# Side-chain replacements in a minibinder against a GNAT acetyltransferase

The binder covers a surface formed by the target's N-terminal strand, a neighboring strand and one face of a helix. Its center is largely hydrophobic, with charged side chains around the rim. The target is a GNAT family acetyltransferase from Bacteroidales, and the 87-residue minibinder meets it mainly through its own helices 3 and 4. All structures and binding outcomes here are computed, not measured.

Target sequence: MIRKGIFDDAAAIAEIFNYYVQTSTVIFSNTLLSADDMKQKLAPIVGQFPFYVWEEDGKVLGYCYAHKFHPDPVYAETWELTAYLDKNATGKGIGTKLLRFLIEQCRLAGAHTLVTFVTGGNEPCERMMTSLGFVQTGIIRQSGHKFNQYLDDVIYQLLL

Starting binder: MEELLEELEDLIDNAEGYSEEVKEEAREIVREIYEEYKDGDVEEFFDGAIEYLIEVARDPRRRKLPVVELVFDALTLAVRKALEARR

Each candidate is made from, and compared with, the best design so far, called the parent sequence. Replacements are always in the binder.

## Helix 1 and the faces of helices 3 and 4

The first candidate, D10E, lengthens an acidic residue in helix 1 that makes no stable contact with the target. It is predicted to be neutral for binding and is not kept. E10 also lies away from the interface, which probably explains the result.

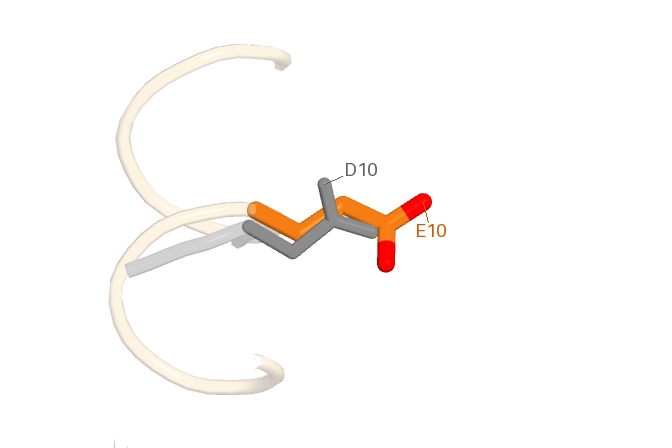
D10E, with no target residue near enough to draw; close-ups show the old side chain in gray, the new one in orange and target residues in blue. Dashes in these pictures mark polar contacts in a single prediction; the text counts only contacts that most of the models share.

V68I/T76V alters helix 4, where V68 rests against target L108 and T76 against target R3. The variant is the better predicted binder and becomes the parent sequence. Both contacts persist, and binder I54 now reaches target E104. An added methylene at 68 and a methyl in place of the hydroxyl at 76 may improve nonpolar packing, though their contributions cannot be separated.

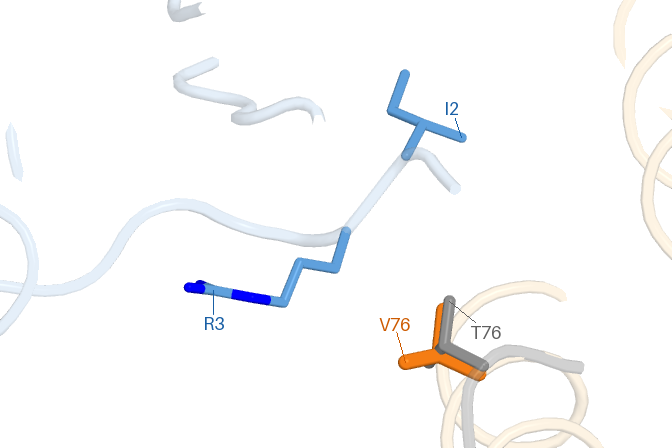
T76V beside target I2 and R3.

In E51K/L65F, the outgoing E51 forms a salt bridge with target R100, and L65 touches target L108. This binder is expected to bind far less tightly, and no reliable complex emerges. Lysine would face a like charge in R100, while phenylalanine may crowd L108.

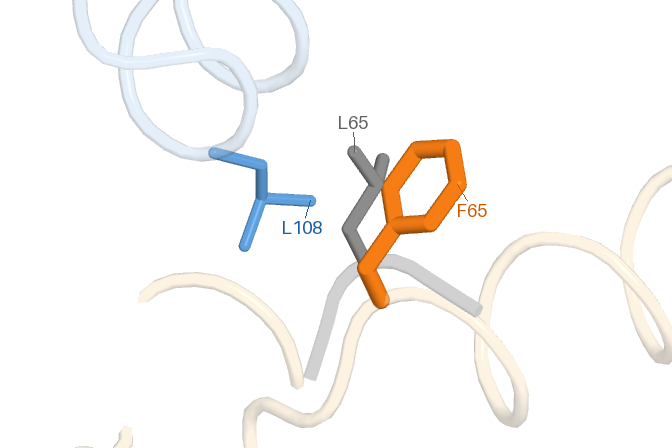
L65F with target L108.

R58Y/V79G replaces an arginine that pairs with target E104, close to target R100, and a valine that contacts target M1. The pair is predicted to be strongly unfavorable, leaving the binder's placement uncertain. Tyrosine cannot supply the salt bridge, and glycine removes packing and tends to destabilize helices; either could be responsible.

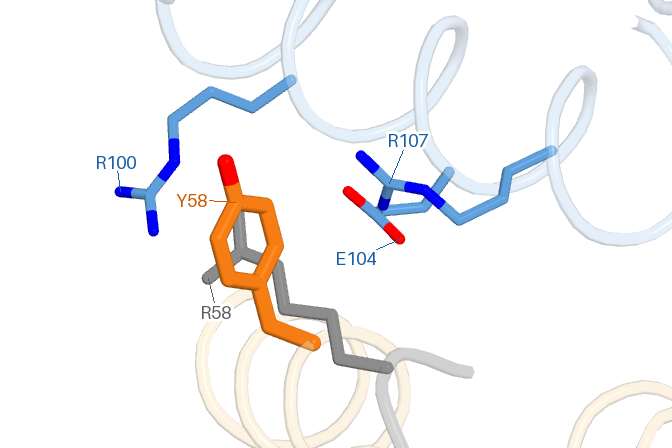
R58Y with target R100, E104 and R107.

## The contact with the target's N-terminus

F46Q exchanges the helix 3 ring that lies against target M1 and I2 for an amide. Of the two sequences, the parent is the better predicted binder. Q46 keeps the M1 contact, but both it and binder I50 lose I2. The ring seems to support packing beyond its own position.

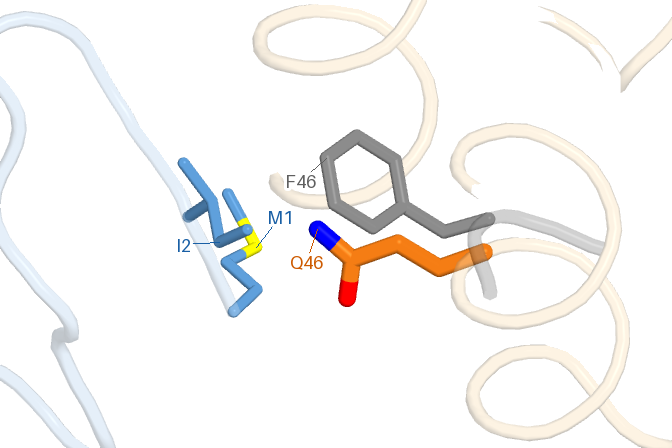
F46Q with target M1 and I2.

F46I puts an aliphatic side chain in place of the same ring. Modelled binding becomes much weaker, with no well-defined arrangement of the chains. Hydrophobicity alone is evidently insufficient, and a β-branched residue may fit poorly where a flat ring lay.

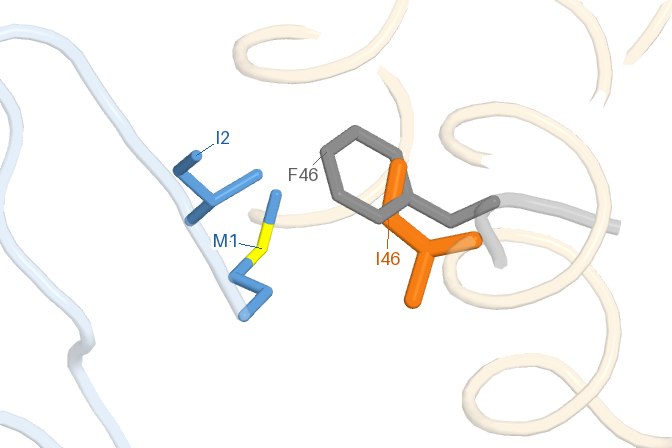
F46I with target M1 and I2.

## The charged rim and the strand edge

E51Y/R63W replaces the partner of target R100 and a loop arginine that touches target L108 near target R107. The combination is strongly unfavorable in the prediction, and the binder cannot be placed reliably. Any relief of repulsion from R107 may be outweighed by the lost salt bridge or the bulk of the new rings.

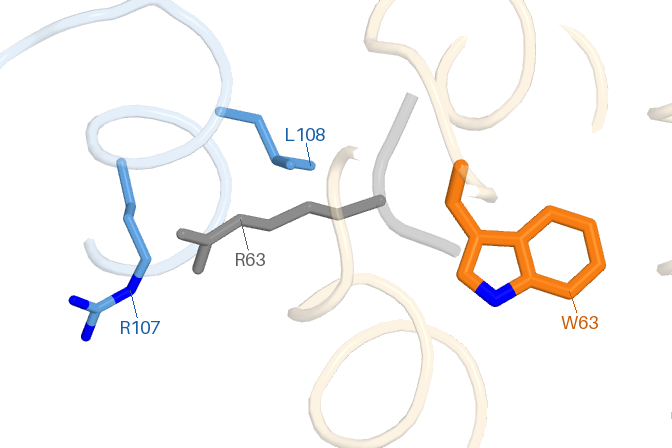
R63W with target R107 and L108.

E51K/E69I removes the acids that pair with target R100 and K4, respectively. The parent sequence is by far the better predicted binder, and the variant has no trustworthy bound structure. Leaving basic target residues without these partners is a plausible cause. Every candidate lacking E51 fares badly, although each carries a second replacement.

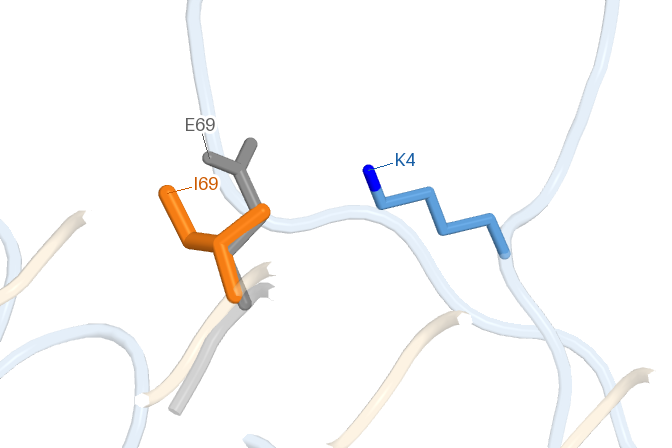
E69I with target K4.

F46H/L65K changes the ring on target M1 and I2 together with the leucine on target L108. This binder is expected to bind more tightly and becomes the parent sequence. H46 retains both contacts and adds a hydrogen bond to the backbone of I2, while K65 only grazes L108. Histidine may suit the strand edge by being both flat and polar, but a contribution from K65 cannot be excluded.

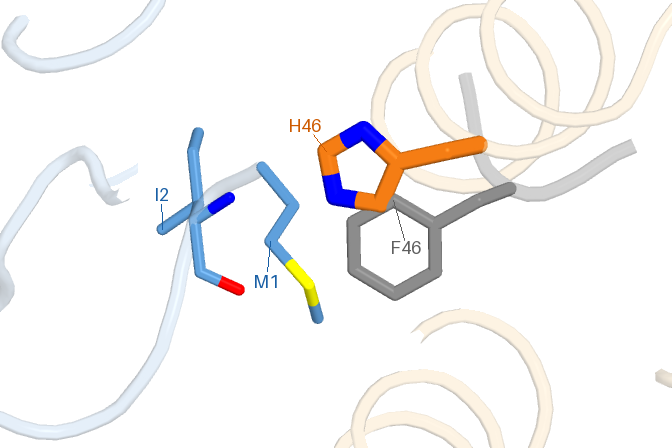
F46H with target M1 and I2.

## The central patch and adjoining residues

I54Y/F72E alters I54, which contacts target R100, F101 and E104, and F72, which nestles among target I2, R3, Y52 and F101. The pair is predicted to be highly unfavorable, and no dependable complex is obtained. Glutamate would bring charge into a largely nonpolar site, and tyrosine may be too large at 54.

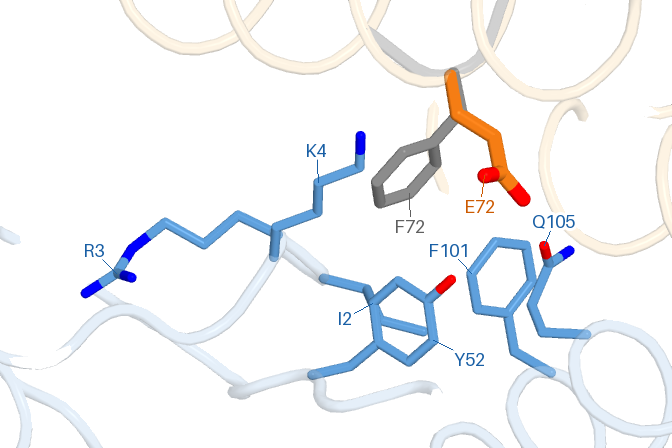
F72E, laid onto the parent's pose, with target I2, R3, K4, Y52, F101 and Q105.

I54A/A57Y shrinks the same isoleucine and enlarges an alanine that touches target E104 and L108. The prediction favors the parent by a wide margin and leaves the variant's position unresolved. Alanine probably opens a gap over target F101, and a rigid ring one turn away may be unable to fill it.

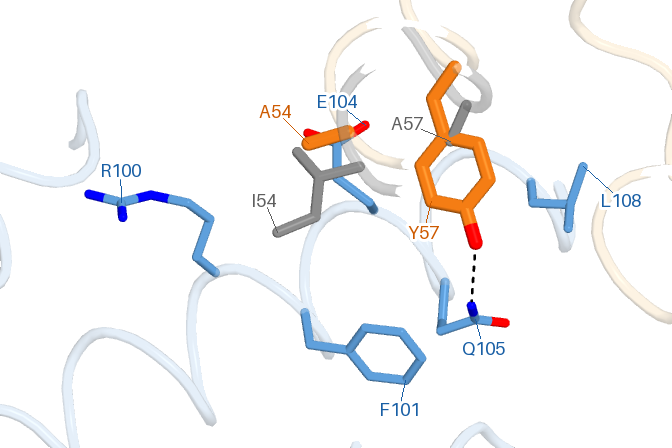
I54A/A57Y with target R100, F101, E104, Q105 and L108.

D73I removes a helix 4 acid that, like binder E69, pairs with target K4. Predicted binding falls sharply, and the model finds no convincing way to dock the chains. This lone replacement suggests that E69 is not enough by itself, and that isoleucine is a poor neighbor for the lysine's charge.

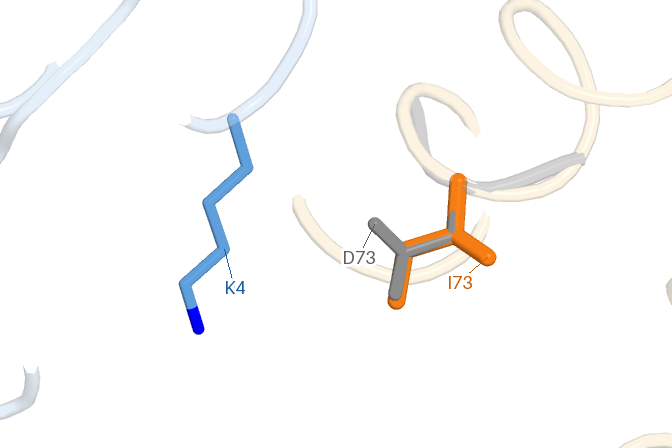
D73I with target K4.

H46V/I50L replaces the histidine on target M1 and I2 and the isoleucine bridging target I2 and F101. It is strongly unfavorable for computed binding, with no reliable bound geometry. Valine offers neither a ring nor a side-chain hydrogen bond, and the result echoes β-branched F46I. The effect of I50L alone is unknown.

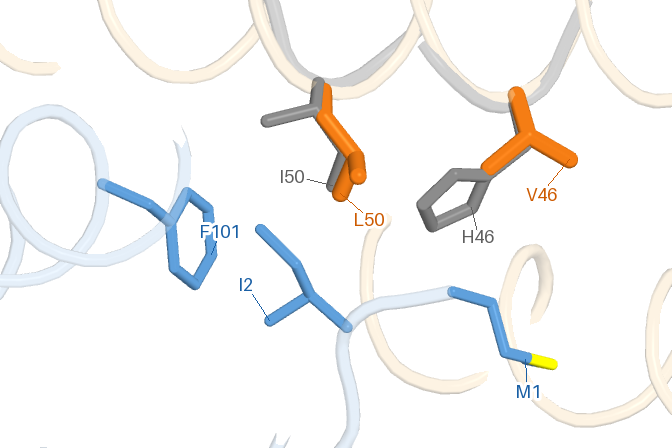
H46V/I50L, laid onto the parent's pose, with target M1, I2 and F101.

## The target helix and peripheral contacts

A57M extends the small helix 3 side chain that touches target E104 and L108. Of the two, the variant is the better predicted binder, and it becomes the parent sequence. M57 lies against target F101, E104 and Q105, giving up L108, while binder I54 loses E104. Flexible methionine apparently fills space along the target helix that alanine leaves empty.

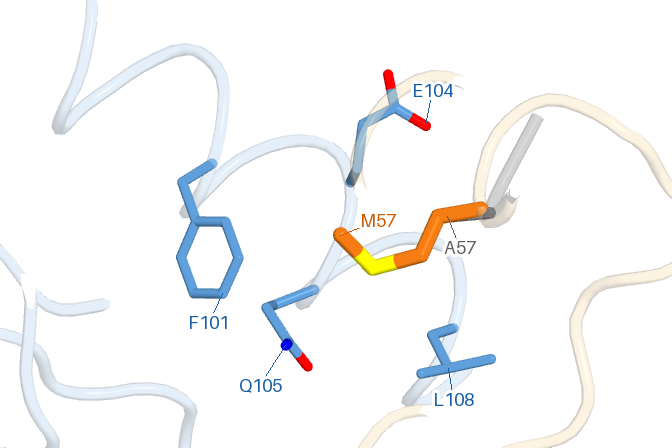
A57M with target F101, E104, Q105 and L108.

R63F/R80T replaces R63, which touches target R107 and L108, and R80, which pairs with target E55 near target R3. This binder is expected to bind much less tightly. F63 retains only L108, and T80 merely brushes target M1. Although like-charge pairings disappear at both positions, the lost salt bridge and packing appear to matter more.

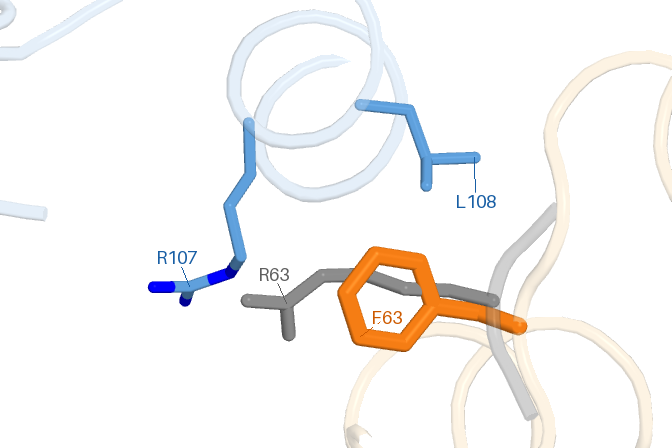
R63F with target R107 and L108.

I68Q/R87Q changes the isoleucine on target L108 and the C-terminal arginine paired with target D57. The combination is predicted to be very unfavorable. Q68 still touches L108 and binder I54 regains target E104, but Q87 has no lasting contact. A polar amide against leucine, the missing salt bridge, or both could account for the loss.

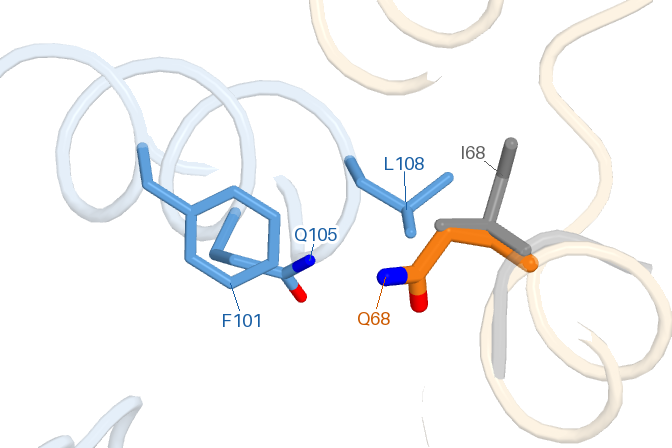
I68Q with target F101, Q105 and L108.

H46Y/R63P replaces the histidine on target M1 and I2 and the loop arginine on target R107 and L108. The parent is the better predicted binder and is retained. Y46 keeps M1 and the hydrogen bond to the I2 backbone, but neither it nor binder I50 packs against I2. P63 leaves the interface, while binder M57 gains L108. The hydrogen bond and new contact seemingly do not offset the lost packing.

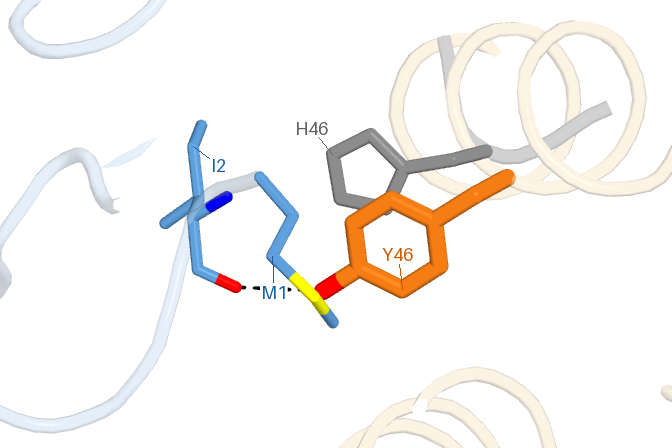
H46Y with target M1 and I2.

## What the target wants from a binder

The best design carries F46H/A57M/L65K/V68I/T76V. It is predicted to bind far better than the starting binder, with a confidently modelled interface.

Final binder: MEELLEELEDLIDNAEGYSEEVKEEAREIVREIYEEYKDGDVEEFHDGAIEYLIEVMRDPRRRKKPVIELVFDALVLAVRKALEARR

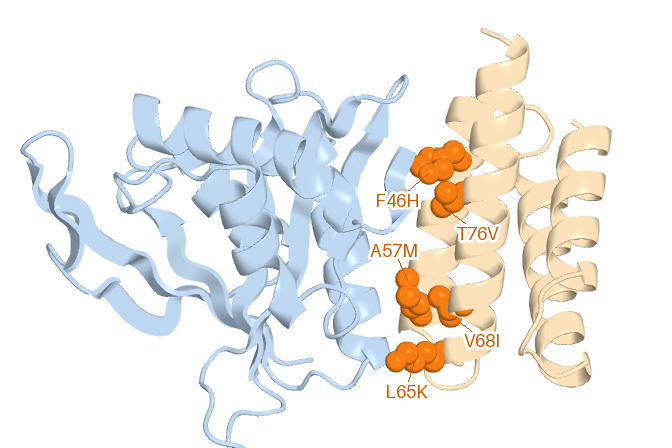
The final complex, with the target in pale blue, the binder in pale orange and side chains that differ from the start as orange spheres.

The predictions favor a nonpolar center, with binder I50, I54, M57 and F72 around target F101, I68 against target L108, and V76 against target M1 and R3. Position 57 benefits from a long, flexible side chain. Position 46 appears to need a flat ring that preserves packing on target I2, and the best design uses histidine, which also hydrogen-bonds to the backbone.

At the rim, the predictions favor complementary charges. Binder D47 and E51 pair with target K97 and R100, and binder E69 and D73 with target K4. Binder R58, R80 and R87 pair with target E104, E55 and D57, respectively. Only D73 is tested in isolation.

The models argue against β-branched residues or glutamine at 46 and against losing the acid at 73. Evidence from paired replacements also discourages charge at 72, large size changes at 54, and removing rim salt bridges. Binder R63 appears worth keeping despite its proximity to target R107, since every candidate that replaces it has weaker predicted binding, though always alongside another change.